# Substitutions in a nanobody against an XRE family antidote protein

The target is the XRE family plasmid maintenance system antidote protein from Burkholderiaceae.

Target sequence: MAQMFNPPHPGAALREDILPALGLSVTEAAEQLGVSRVALSRVLNEHAAISPEMALRLEAWLGVERGGRADVWLAEQRAYDLWQARQRGVSDVQRAPLEPEHA

Starting nanobody, numbered sequentially along the chain: EVQLVESGGGVVQPGGSLRLSCAASGFTRPIFAMYWYRQAAGIERELIASILGRTITYYVDSVKGRFTISRDNSENTMYLQMNSLRAEDTGLYYCAAVARGPSGRVKVYWGQGTLVTVSS

All structures and binding outcomes described here are computed predictions, not measurements.

## Serine 50 to glutamate, valine 106 to tyrosine

Q: Do these substitutions make the starting nanobody less sticky toward the target?

A: Yes, it is predicted to be less sticky. Binder Ser50 (CDR2) and Val106 (CDR3) only graze target Gly67 and Leu22, respectively. Their larger replacements may crowd the interface, but the candidate has no reliable pose to confirm this. The starting design remains the reference.

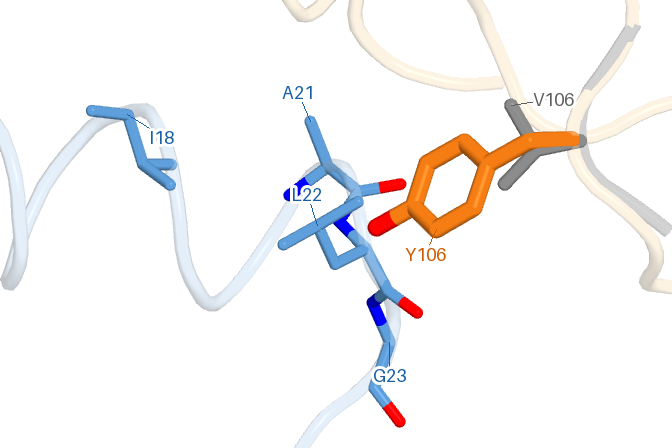
Valine 106 to tyrosine, overlaid on the reference pose, with the old side chain gray, the new one orange and target Ile18, Ala21, Leu22 and Gly23 blue. These views use one predicted model apiece and draw its polar contacts as dashes; only those that persist from model to model count as bonds in the text.

## Proline 30 to serine, glycine 101 to threonine, valine 108 to aspartate

Q: Up, down or flat: where does binding go?

A: Up, by prediction. In CDR3, Val108 has no steady partner, whereas Asp108 forms a salt bridge with target Arg66, against which binder Val98 now also packs. Ser30 (CDR1) rests on target Ala21 as proline does, and binder position 101 still lacks a lasting contact. The charge pair plausibly explains the gain, though it is never tested alone. This candidate becomes the reference.

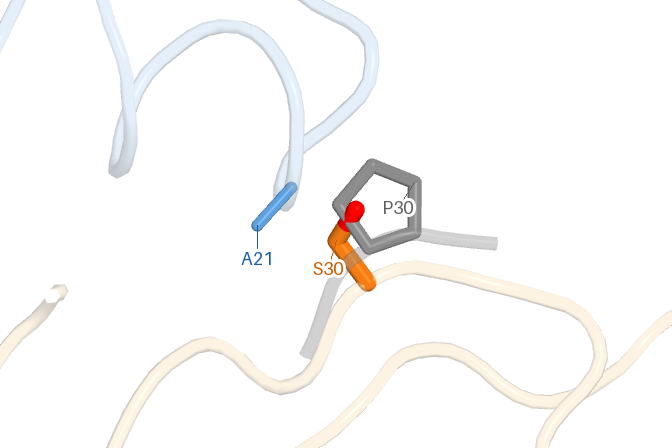
Proline 30 to serine beside target Ala21.

## Tyrosine 35 to glutamate, arginine 54 to methionine, aspartate 108 to glutamate

Q: Imagine the reference with only these changes. How would its affinity compare?

A: Predicted affinity is far lower, and the reference stays. Tyr35 (CDR1) lies against target Arg66 and hydrogen-bonds to its backbone, while Arg54 (CDR2) forms salt bridges with target Glu16 and Asp17. The new contacts are uncertain, but uncharged methionine cannot make those bridges.

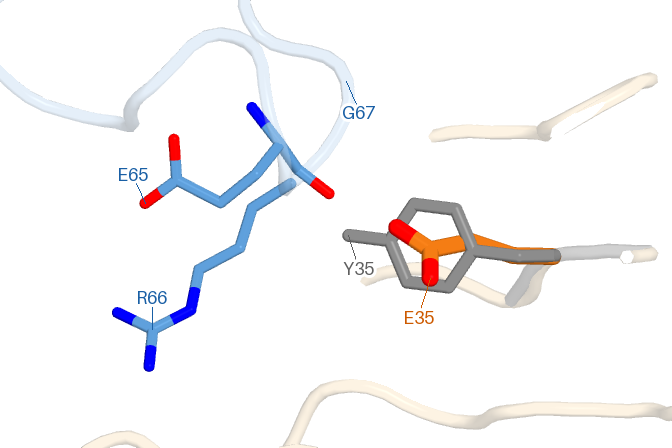
Tyrosine 35 to glutamate, overlaid near target Glu65, Arg66 and Gly67.

## Arginine 54 to tyrosine, threonine 57 to tyrosine, valine 106 to glutamine

Q: What is the binding outcome?

A: A large predicted reduction, so none is kept. Binder Thr57 only brushes target Val72 and Glu76, and binder Val106 is similarly peripheral. No dependable pose emerges, but losing Arg54's positive charge beside the target's acidic pair is a likely contributor.

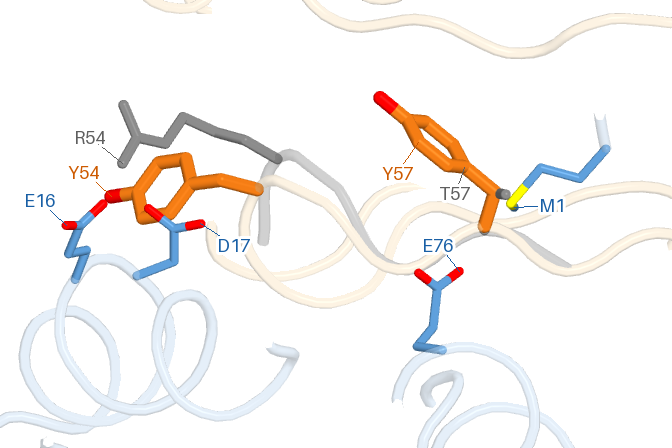
Arginine 54 to tyrosine and threonine 57 to tyrosine, overlaid near target Glu16, Asp17 and Glu76.

## Tyrosine 35 to leucine, isoleucine 56 to aspartate, tyrosine 58 to phenylalanine

Q: Does the binder become less sticky?

A: Yes, far less sticky by prediction, and the reference holds. In CDR2, Ile56 nestles against target Pro10, Ala13, Trp73 and Glu76, and Tyr58 against target Arg69 and Val72. The candidate's placement is unresolved, but aspartate probably suits Ile56's largely nonpolar, partly acidic surroundings poorly. Leucine also lacks binder Tyr35's hydrogen-bonding hydroxyl.

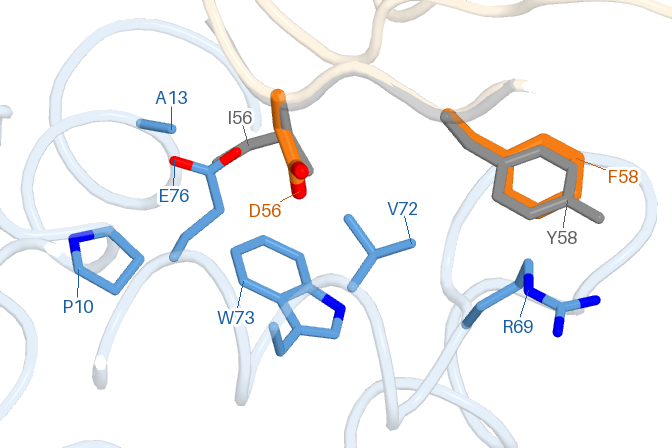
Isoleucine 56 to aspartate and tyrosine 58 to phenylalanine, overlaid near target Ala13, Arg69, Val72 and Trp73.

## Serine 30 to tryptophan, phenylalanine 32 to tryptophan, tyrosine 58 to alanine

Q: Is binding up, down or flat?

A: Sharply down, as computed, and the candidate is dropped. Phe32 (CDR1) fills a hydrophobic patch of target Ile18, Ala21, Leu22 and Leu62, with binder Ser30 alongside. Two tryptophans may overfill it, while alanine removes binder Tyr58's ring. Without a trustworthy pose, this remains inference.

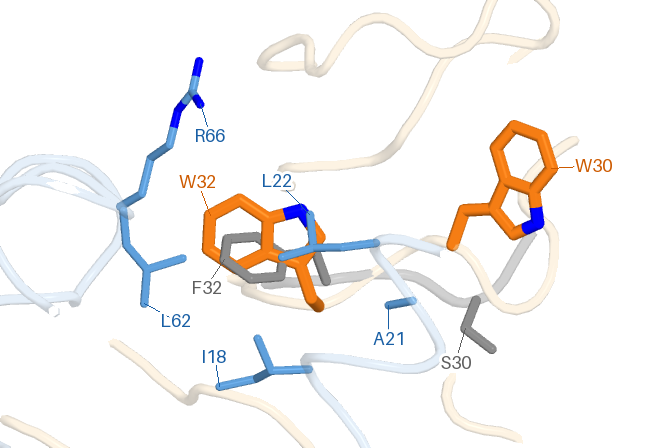
Phenylalanine 32 to tryptophan and serine 30 to tryptophan near target Ile18, Ala21 and Leu22.

## Valine 98 to serine, aspartate 108 to glutamate

Q: With just these two differences, how would affinity compare?

A: Modelled affinity is lower than that of the reference, which stands. Binder Glu108 preserves the salt bridge to target Arg66, but Ser98 hardly reaches the arginine that Val98 packs against. Lost nonpolar contact may be the cost, although the longer glutamate could also matter.

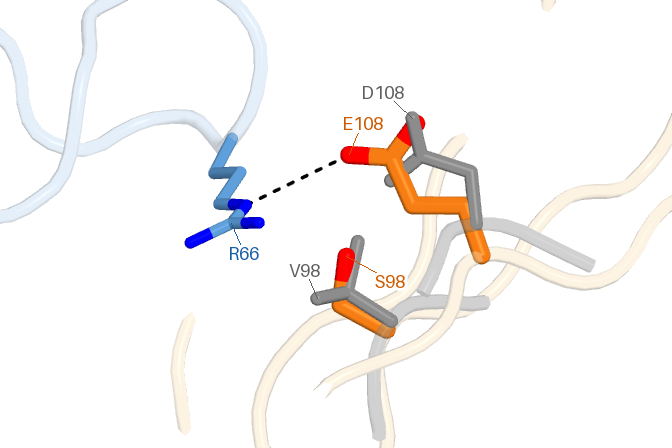
Aspartate 108 to glutamate and valine 98 to serine beside target Arg66.

## Leucine 52 to asparagine, tyrosine 58 to tryptophan

Q: What happens to binding?

A: A steep reduction is predicted, and neither substitution is retained. Leu52 (CDR2) sits against target Ile18 and Trp73, hydrophobic partners that polar asparagine probably matches poorly. Tryptophan may also be too broad for binder Tyr58's place on target Arg69 and Val72. The new contacts cannot be assigned.

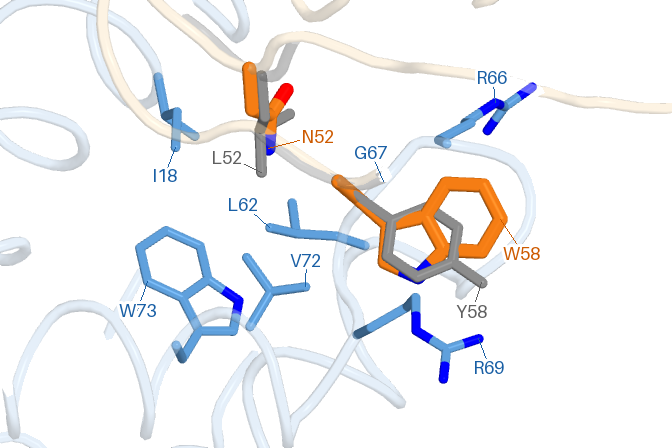
Leucine 52 to asparagine and tyrosine 58 to tryptophan, overlaid near target Ile18, Arg69, Val72 and Trp73.

## Tyrosine 58 to leucine, valine 98 to glutamine, arginine 100 to histidine

Q: Is this candidate less sticky than the reference?

A: Yes, it is expected to be much less sticky, and is set aside. Arg100 (CDR3) hydrogen-bonds to the backbone of target Leu22, which shorter histidine may not reach. The other substitutions could disturb packing on target Arg69, Val72 and Arg66, but the bound arrangement is unclear.

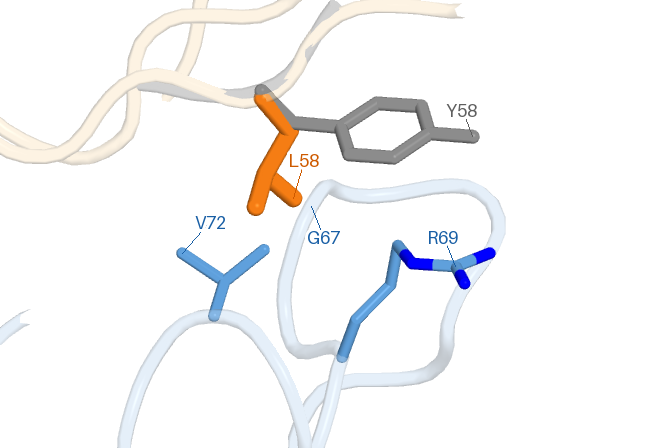
Tyrosine 58 to leucine, overlaid near target Gly67, Arg69 and Val72.

## Alanine 33 to glycine, glycine 53 to tyrosine

Q: Up, down or flat for this pair?

A: Far down in the prediction, leaving the reference unchanged. Ala33 (CDR1) and Gly53 (CDR2) merely skim target Arg66 and Asp17, respectively, and the candidate has no settled pose, so contacts do not explain the drop. Adding or removing glycine might reshape the loops.

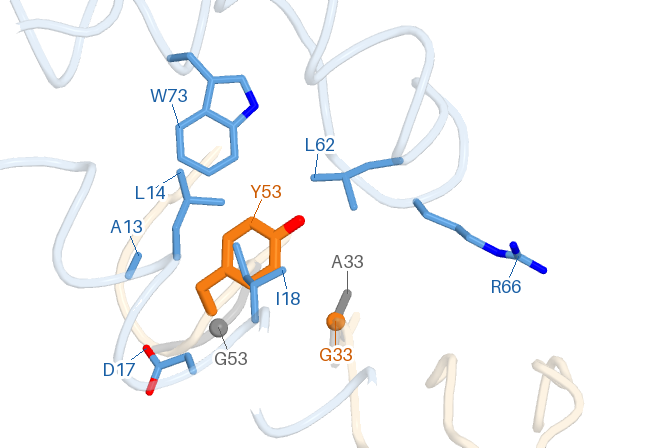
Glycine 53 to tyrosine and alanine 33 to glycine, overlaid near target Asp17, Ile18 and Arg66.

## Serine 50 to glutamate, leucine 52 to tyrosine, arginine 54 to valine

Q: Picture CDR2 altered this way. How would affinity compare?

A: Computed affinity is much lower, so the reference stays. Valine cannot reproduce binder Arg54's salt bridges, and the other two substitutions add bulk near target Gly67, Ile18 and Trp73. Either effect could contribute, and no reliable structure separates them.

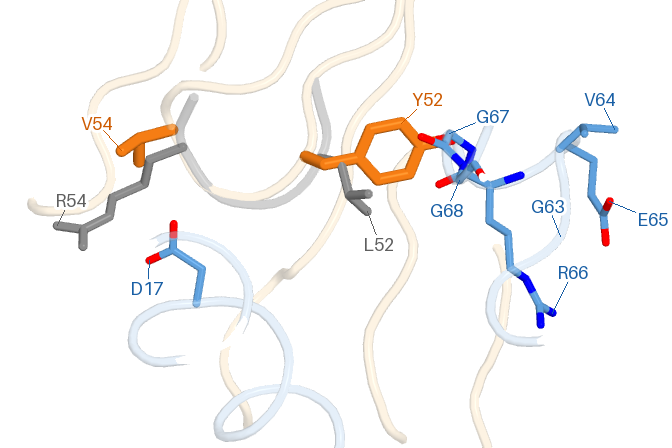
Leucine 52 to tyrosine and arginine 54 to valine, overlaid near target Asp17, Arg66 and Gly67.

## Phenylalanine 32 to leucine, leucine 52 to tryptophan, valine 98 to glutamine

Q: What is the effect on binding?

A: A large modelled reduction, and nothing carries forward. Binder Phe32 and Leu52 both touch target Ile18. Their replacements, whose placement is uncertain, remain hydrophobic, so shape may matter too. Alternatively, polar glutamine may spoil binder Val98's packing against target Arg66.

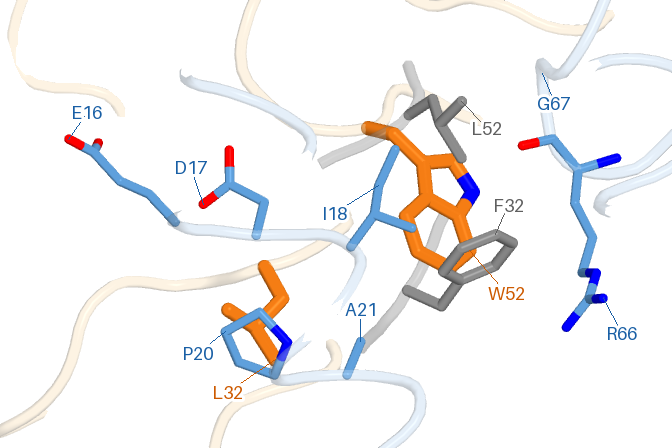
Leucine 52 to tryptophan and phenylalanine 32 to leucine near target Asp17, Ile18 and Ala21.

## Phenylalanine 32 to isoleucine, arginine 54 to serine

Q: Does the nanobody become less sticky with this pair?

A: Yes, far less by prediction, and the reference holds. Isoleucine probably covers less of the hydrophobic patch around target Leu22 than a flat ring does, and serine offers no charge to target Glu16 and Asp17. The candidate's own contacts are undetermined.

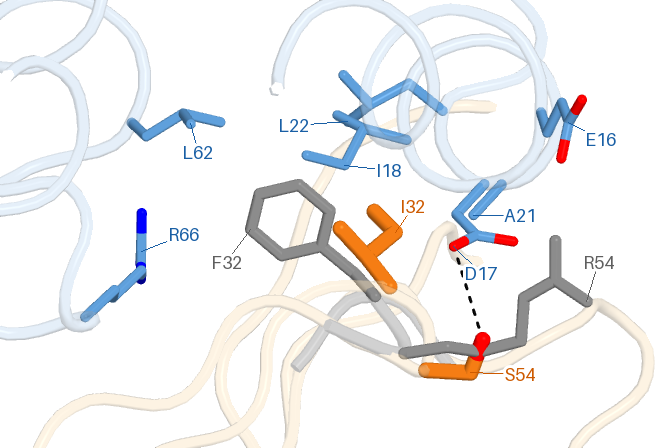
Phenylalanine 32 to isoleucine and arginine 54 to serine near target Glu16, Asp17 and Leu22.

## Tyrosine 35 to arginine, arginine 54 to glutamate, threonine 57 to tryptophan

Q: Does binding go up, go down or stay flat?

A: Predicted binding goes steeply down, and the candidate is discarded. It has no clear pose, but in the reference arrangement binder Arg35 would face target Arg66, and binder Glu54 would face target Glu16 and Asp17. Repulsion may thus replace attraction at both places.

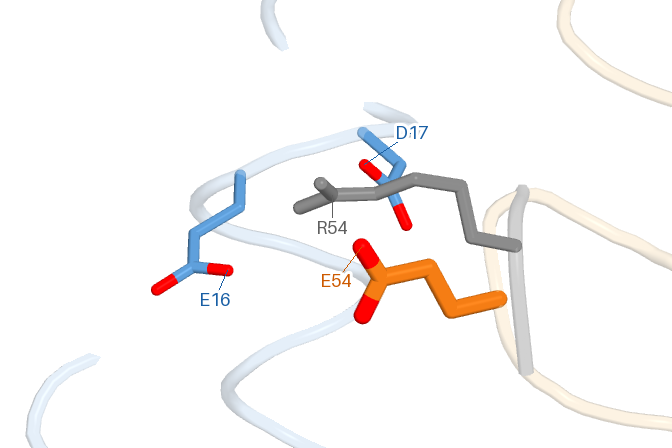
Arginine 54 to glutamate, overlaid beside target Glu16 and Asp17.

## Tyrosine 35 to aspartate, arginine 54 to lysine

Q: Suppose only these two residues change. How would affinity compare?

A: Expected affinity is far lower, so neither is adopted. Lysine keeps the charge but lacks the forked guanidinium group that binder Arg54 presents to target Glu16 and Asp17. Losing binder Tyr35's ring and hydrogen bond at target Arg66 could equally be responsible, and the new geometry is unresolved.

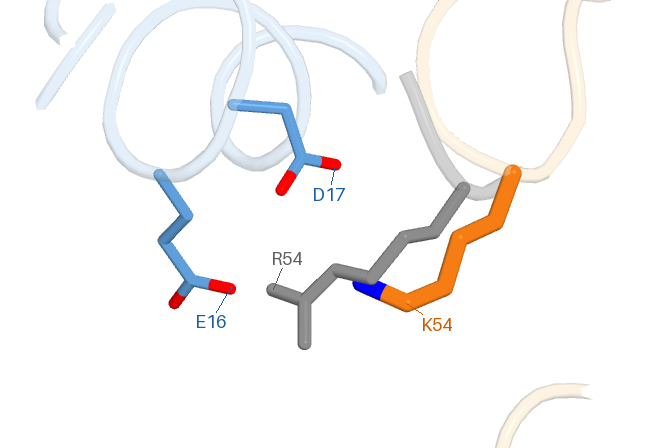
Arginine 54 to lysine beside target Glu16 and Asp17.

## Phenylalanine 32 to asparagine, valine 98 to glycine

Q: What binding outcome follows?

A: A large computed reduction, and the reference remains. Asparagine brings a polar group to the target's hydrophobic patch, and glycine leaves no side chain to meet target Arg66. Lost packing is a reasonable inference, though the candidate cannot be placed reliably.

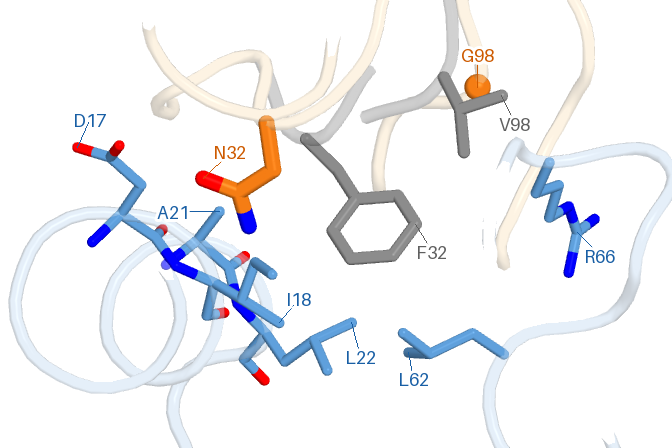
Phenylalanine 32 to asparagine and valine 98 to glycine, overlaid near target Ile18, Leu22 and Arg66.

## Serine 30 to arginine, valine 98 to alanine

Q: Do these substitutions make the binder less sticky?

A: No, it is predicted to become far stickier, and this candidate becomes the reference. Where binder Ser30 only rests on target Ala21, Arg30 also packs against target Asp17, forms a salt bridge with it and hydrogen-bonds to the backbone of target Glu16. Binder Ala98 keeps valine's contact with target Arg66.

Elsewhere, binder Tyr37 (framework) and Ser50 gain hydrogen bonds to the backbones of target Glu65 and Arg66, respectively, and binder Tyr58 reaches target Gly67. Binder Phe32 loses target Ile18 and Leu62, and binder Tyr35 loses its hydrogen bond. A second arginine at the target's acidic helix plausibly drives the gain, but neither substitution is tested alone.

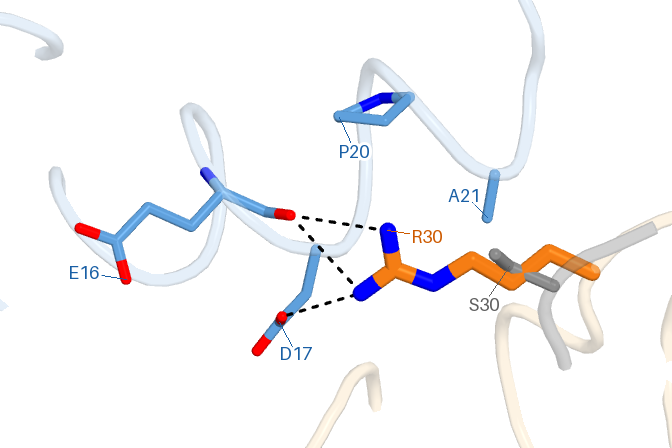
Serine 30 to arginine near target Glu16, Asp17, Pro20 and Ala21.

## What this target wants from a binder

The best design overall, predicted to bind far better than the start, carries proline 30 to arginine, valine 98 to alanine, glycine 101 to threonine and valine 108 to aspartate.

Its sequence: EVQLVESGGGVVQPGGSLRLSCAASGFTRRIFAMYWYRQAAGIERELIASILGRTITYYVDSVKGRFTISRDNSENTMYLQMNSLRAEDTGLYYCAAAARTPSGRVKDYWGQGTLVTVSS

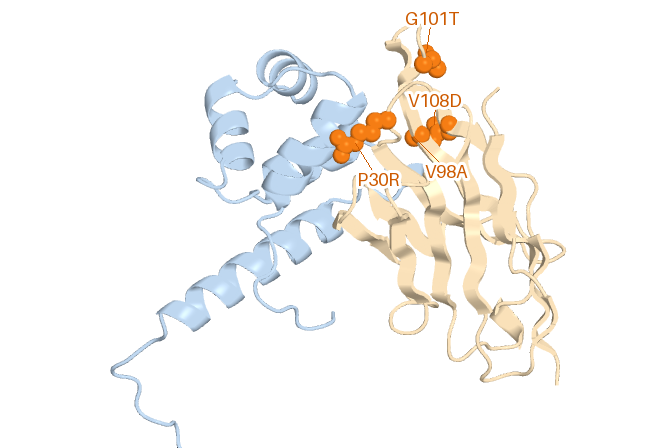
The whole final complex, with the target pale blue, the binder pale orange and side chains that differ from the start as orange spheres.

The predictions favor complementary charge at two sites: binder Arg30 and Arg54 at target Asp17, and binder Asp108 at target Arg66. Around that target arginine, they favor the rings of binder Phe32 and Tyr35 and a small nonpolar side chain at position 98.

They also favor closely fitted hydrophobic packing: binder Phe32 on target Leu22, binder Leu52 on target Leu62, binder Ile56 on target Pro10, Ala13 and Trp73, and binder Tyr58 on target Arg69 and Val72. Binder Tyr37, Ser50 and Arg100 add hydrogen bonds to the target's backbone.

The predictions disfavor candidates that replace binder Arg54 or Tyr35, put polar residues at 32, 52, 56 or 98, resize 32, 52 or 58, or add bulk at 50 or 53. Because every candidate combines substitutions, these preferences are inferences rather than isolated effects.